The target is a helix-turn-helix domain-containing protein from Streptosporangiales.

Target sequence: MKAGLSLAEIQRLPAVVDLVTAGQALGLGRTKTYALARTGDFPCRLIRVGKSYLVPTAELLSLLGLPPAGAPREPCDRPDTSAGPAAKE

Starting antibody Fv, numbered sequentially along each chain (H: marks heavy-chain residues, L: light-chain residues, and target residues have no prefix): VH: QVQLVQSGPEVKKPGASVKVSCKASGYTFTDFYISWVRQAPGQGLEWLGWIDTDSGETNYAQKFQGRVTMTTDTSTSTASMELRSLRSDDTAVYYCARFLDLPVRGLPRPIATWFNPWGQGTLVTVSS VL: DIQMTQSPVSLSASVGDRVTITCRASQSISNLLNWYQQKPGRAPKLLIYYATNLATGGPSRFSGRGSETEFSLTISSLQPEDFATYYCQQLYNSPYTFGQGTKLEIK

Every structure here is a prediction, and every effect on binding comes from computation rather than experiment.

What does H:F32A/H:P103R/L:N31T/L:Y50V do to the starting design?

Result: computed binding goes down, and the starting design remains the incumbent. H:F32, in CDR-H1, lay against L36 and D41, which alanine cannot reach. In CDR-H3, H:R103 only grazes G27, where proline sat snugly. L:V50 still meets L63, and L:T31 stays marginal. The antibody shifts and picks up contacts at P43 and G40. Losing the phenylalanine ring is a plausible cost, though no change is tested alone.

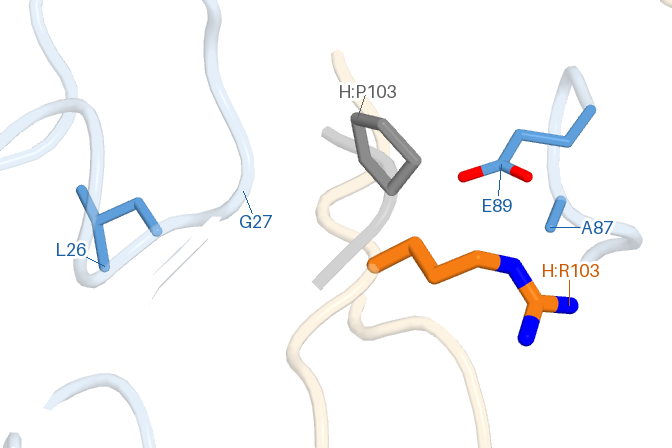
H:P103R near L26 and G27, with the old side chain gray, the new one orange and target residues blue. Each close-up shows one of several predicted models, with close polar atoms joined by dashes; only those that persist from model to model count as bonds in the text.

What about the framework change L:Y49R?

Result: computed binding holds about level, so the incumbent stays. The tyrosine had no lasting contact with the target. The pose moves, but arginine merely brushes F42 and finds no partner for its polar tip.

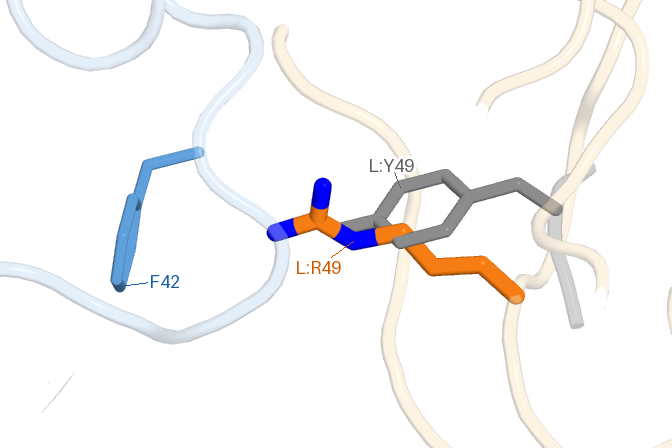
L:Y49R with the target's F42.

How does H:R105Y/H:T113M fare in CDR-H3?

Result: computed binding goes down sharply. H:R105 hydrogen-bonded to the G4 backbone, lay along L5 and S6, and formed a salt bridge with E9, while H:T113 skimmed P43. Tyrosine lacks the charge and flexibility of arginine, and methionine needs more room than threonine. Either could matter, but the candidate cannot be placed reliably enough to read its contacts.

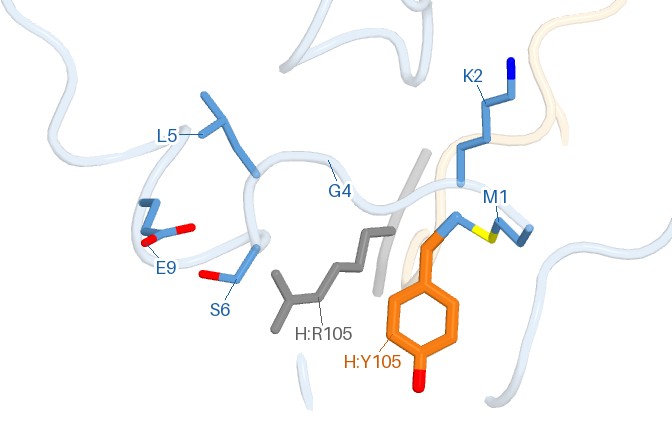
H:R105Y near G4, L5, S6 and E9.

What happens with H:P103R/H:L107A/H:I111L/L:N31P?

Result: computed binding goes up, and this candidate becomes the incumbent. In a shifted pose, H:L111 rests on L63, where isoleucine had met L64. In CDR-L1, L:P31 settles against S62 and L63, whereas asparagine hardly reached S62. H:W114 adds a contact with D41, and L:Y50 one with P43. Meanwhile, H:R103 gives up G27, and H:A107 keeps only a trace of contact with L7. Better nonpolar cover of L63 and P43 may explain the gain, but the changes share the credit.

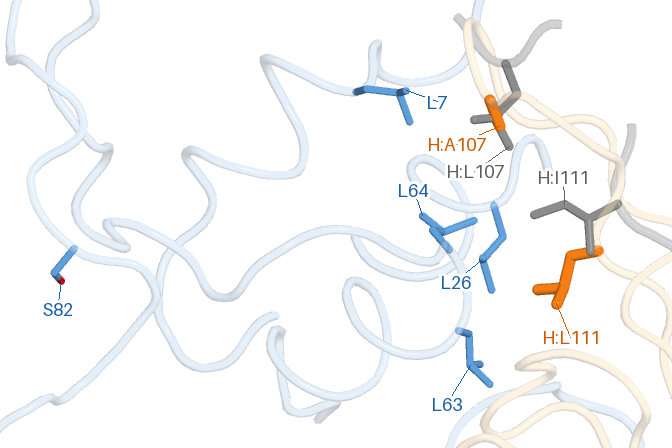
H:I111L and H:L107A near L7, L26, L63 and L64.

What does L:Y49R do in this background?

Result: computed binding goes up, and the change is carried forward. The tyrosine was still making no stable contact, but arginine now hydrogen-bonds to the backbone of G40. A long hydrogen-bond donor suits an exposed loop backbone. The same change was neutral earlier, which suggests that the intervening changes brought G40 within reach.

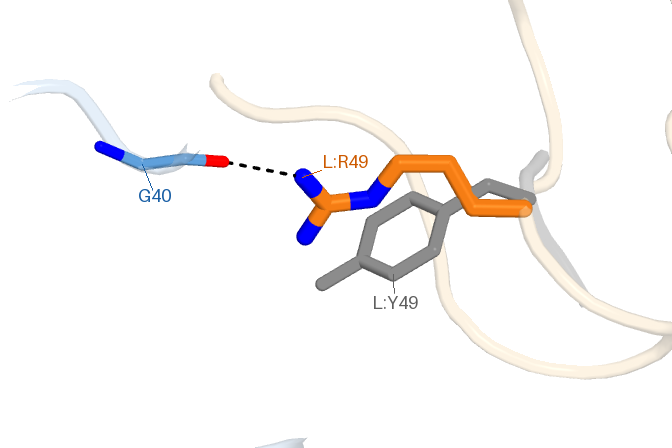
L:Y49R with the target's G40.

Next, what comes of H:D101L/L:S30G?

Result: up goes computed binding, and both changes join the incumbent. The contacts do not explain it. Position H:101 has no consistent target contact before or after, and glycine at L:30 drops the faint touch that serine had with S62. Removing a charge from CDR-H3 or loosening CDR-L1 might help indirectly.

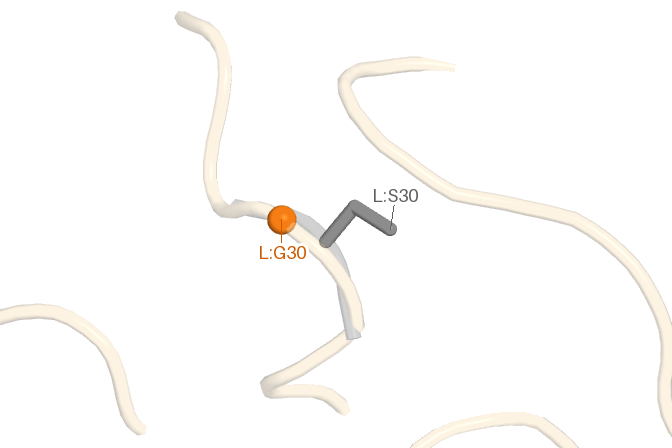
L:S30G, with no target residue close enough to be drawn.

What if CDR-H3 takes on a charge through H:L100E?

Result: computed binding goes down. Leucine nestled against L36 and P43, and glutamate trades both for a salt bridge with K32. Elsewhere, H:T113 leaves P43 and H:R105 loses its pairing with E9. Since this change stands alone, it is good evidence that the site prefers a nonpolar side chain, even when a charged one finds a partner.

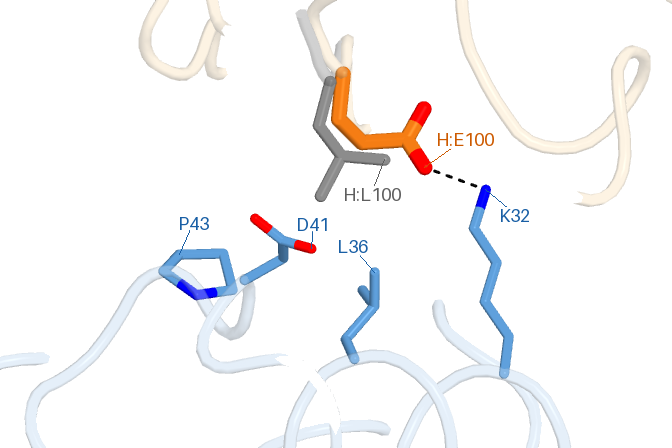
H:L100E among K32, L36, D41 and P43.

How does the target respond to H:D31Y/H:L111Y/L:L32W/L:N53I?

Result: computed binding goes down. H:Y31 keeps the aspartate's contact with K32 and adds a backbone hydrogen bond there, plus contact with A35. H:Y111 and L:W32 hydrogen-bond to the backbones of L64 and L63, replacing leucines that covered L63 and, for H:L111, P43. L:I53 loses R45. As the pose shifts, L:R49 bonds to the P43 backbone, but H:V104 leaves L64, H:T113 leaves P43 and H:W114 leaves D41. The large rings may displace a fit worth more than the new hydrogen bonds.

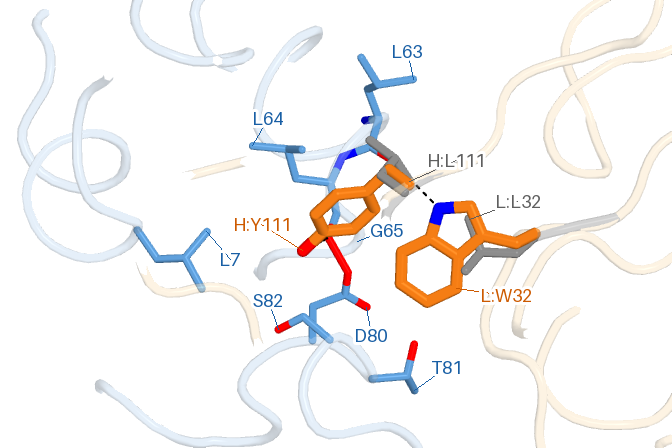
H:L111Y and L:L32W near L63, L64 and G65, with the old binder laid onto the new pose.

What is the effect of L:N53H in CDR-L2?

Result: computed binding is essentially unchanged, and the incumbent stands. Asparagine leaned on R45, and histidine makes no regular contact. The R45 contact therefore seems to contribute little.

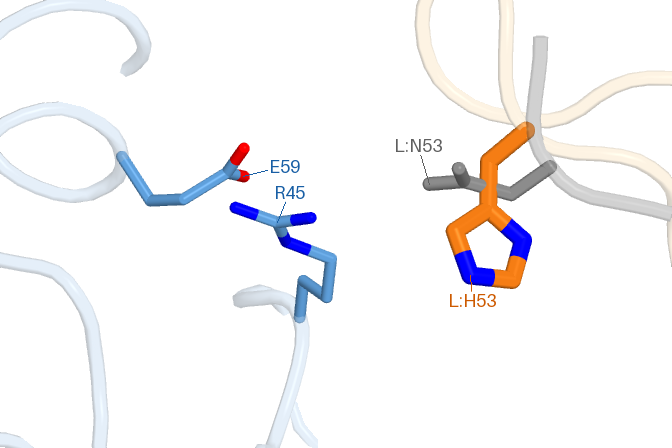
L:N53H near R45 and E59.

Where does H:R105T/H:W114F/L:Y50S/L:N53W lead?

Result: computed binding goes down. Threonine is too short to reproduce the arginine's contacts with G4, L5, S6 and E9, and just reaches L7. H:F114 and L:S50 are also smaller than the residues they replace, so cover of D41, P43 and L63 thins out. H:L102 loses L26 as well. L:W53 adds C44, and L:R49 bonds to the F42 backbone, but these gains apparently cannot offset the combined losses.

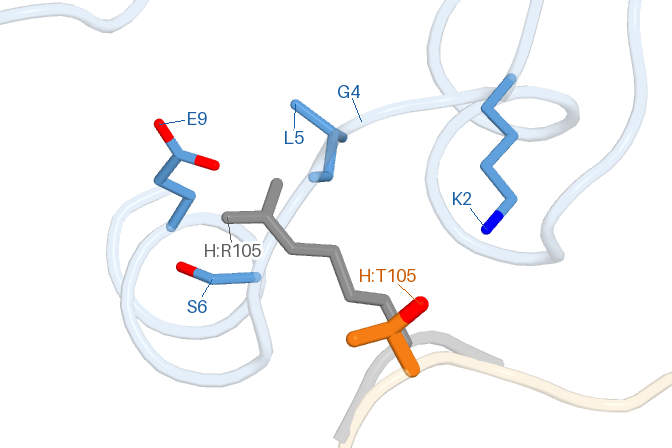
H:R105T near G4, L5, S6 and E9.

What about aromatic rings in CDR-H3, through H:L111W/H:T113F?

Result: there is a steep drop in computed binding. H:L111 fitted against P43 and L63, with H:T113 also on P43. Both replacements are much bulkier and may crowd that shared surface. This remains a guess, since the prediction yields no trustworthy arrangement of the complex.

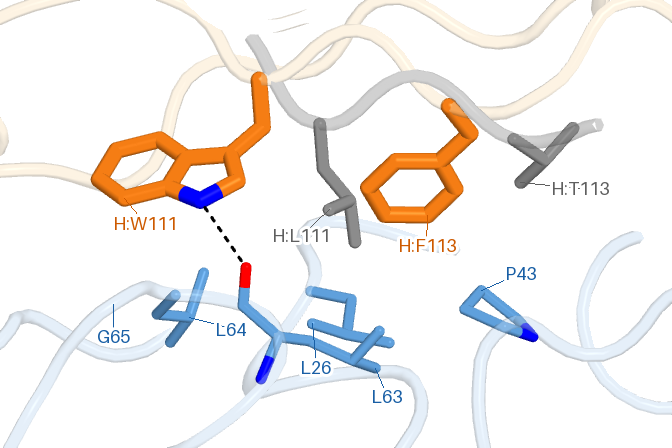
H:L111W and H:T113F near L26, P43, L63 and L64.

What does restoring the original leucine with H:A107L do?

Result: computed binding barely moves, so alanine stays. Leucine makes fuller contact with L7 and also reaches L64, but the salt bridge between H:R105 and E9 disappears. The effects may cancel, or both may be minor.

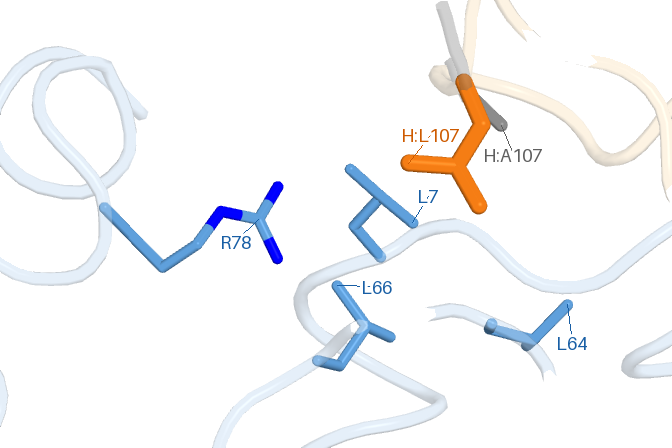
H:A107L near L7, L64 and L66.

How does L:N53W behave on its own?

Result: computed binding stays about the same, and the change is not kept. Tryptophan spreads over P43, C44 and R45, where asparagine met only R45, but L:R49 loses its hydrogen bond to G40. As with histidine, a different amount of contact here makes little net difference.

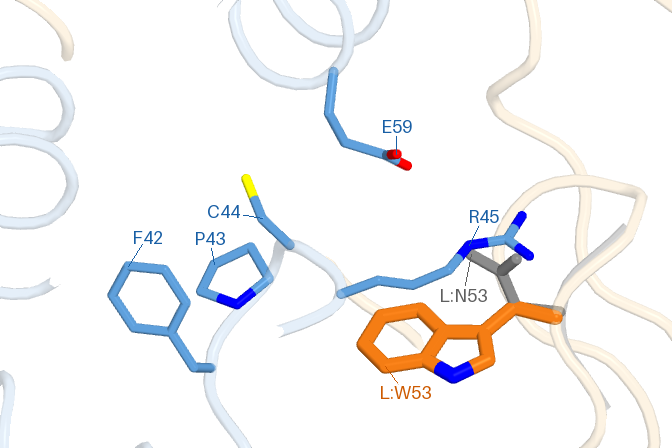
L:N53W beside P43, C44 and R45.

What follows from H:L111I/L:Y50L?

Result: computed binding goes down a long way. H:I111 keeps L63 but exchanges P43 for L64. In CDR-L2, leucine scarcely reaches P43 and L63, both of which the tyrosine ring covered. H:R105 also loses L5, S6 and E9. Both changes weaken the hold on P43, a likely cause, although their shares cannot be separated.

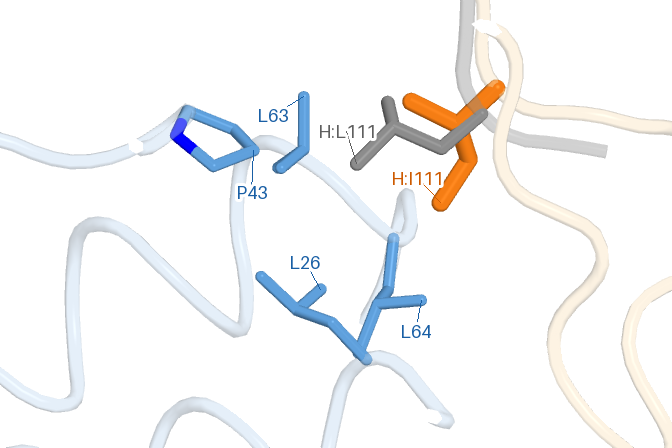
H:L111I near L26, P43, L63 and L64.

How does the heavy chain do with H:F32W/H:R98S/H:L100P/H:L102M?

Result: computed binding goes down heavily. Serine removes the salt bridge from H:R98 to D41, and H:W32 keeps L36 but swaps D41 for K32. H:P100 loses P43 and is only just in touch with L36. H:M102 preserves the leucine's contacts with L26, L28 and P43, making it the least obvious suspect. L:R49 now pairs with D41, while H:T113 comes off P43 and L:P31 off S62. The damage probably centers on L36, D41 and P43.

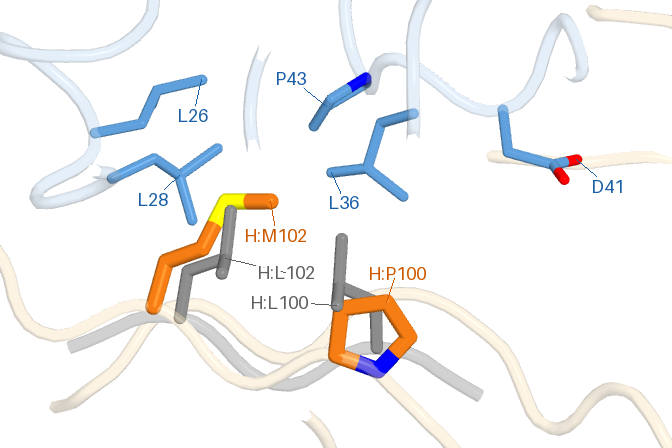
H:L102M and H:L100P near L26, L28, L36, D41 and P43.

What happens when charges are moved with H:L100R/L:R49E?

Result: computed binding takes a large step down. H:R100 gives up the leucine's close fit on L36 and P43 for glancing contact with L28 and L36. Glutamate at L:49 cannot donate the hydrogen bond that arginine made to G40, and it makes no stable contact. Earlier single changes at these positions suggest that both losses count.

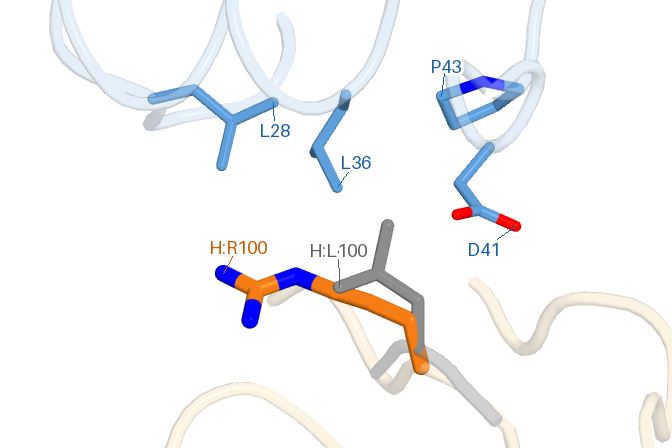
H:L100R near L28, L36, D41 and P43.

What does H:G106D do in CDR-H3?

Result: computed binding shows no real change, and glycine stays. Aspartate lies against L7, which glycine hardly met, while neighboring H:R105 loses its salt bridge with E9. Once again, that bridge can go without a net penalty, at least when contact with L7 grows.

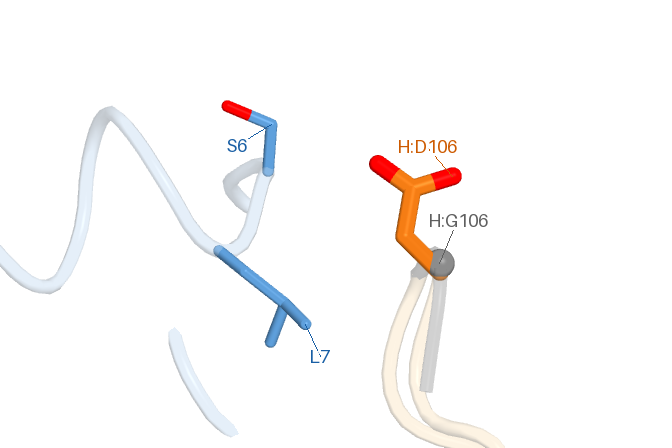
H:G106D near S6 and L7.

The best design overall carries H:D101L/H:P103R/H:L107A/H:I111L/L:S30G/L:N31P/L:Y49R. Its computed binding is far above that of the start, and its interface is predicted with confidence.

Final sequences: VH: QVQLVQSGPEVKKPGASVKVSCKASGYTFTDFYISWVRQAPGQGLEWLGWIDTDSGETNYAQKFQGRVTMTTDTSTSTASMELRSLRSDDTAVYYCARFLLLRVRGAPRPLATWFNPWGQGTLVTVSS VL: DIQMTQSPVSLSASVGDRVTITCRASQSIGPLLNWYQQKPGRAPKLLIRYATNLATGGPSRFSGRGSETEFSLTISSLQPEDFATYYCQQLYNSPYTFGQGTKLEIK

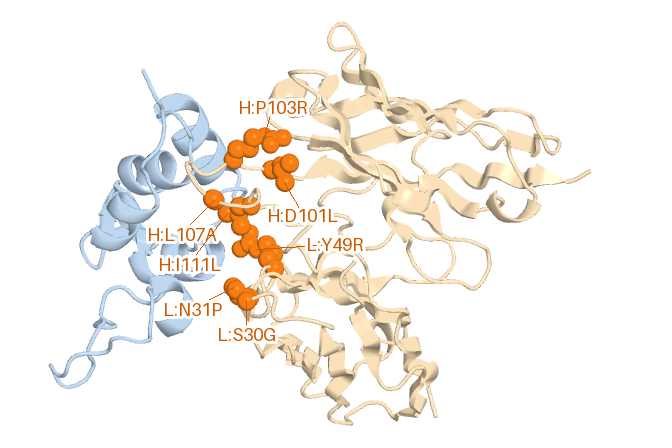
The final complex, with the target pale blue, the binder pale orange and side chains that differ from the start as orange spheres.

The predictions favor a binder that covers the target's nonpolar surface at L26, L28, L36, P43, L63 and L64 with closely fitted side chains. The clearest case is leucine at H:100, on L36 and P43. Around it, the favored set has leucines at H:102, H:111 and L:32, compact H:V104, H:T113 and L:P31, and aromatic rings at H:F32, H:W114 and L:Y50. Evidence for these comes from contacts and combined changes, so their individual weights are uncertain.

For the polar contacts, the predictions favor arginines: H:R98 paired with D41, H:R105 along G4 to E9, and L:R49 where the pose lets it reach the G40 backbone. Positions L:53, H:106 and H:107 tolerate the alternatives tried. What the predictions disfavor is charge at H:100, along with combinations that put large rings at H:111 and H:113, shrink H:F32, L:Y50 or H:W114, or remove those arginines. A new salt bridge or hydrogen bond does not appear to repay lost cover of P43.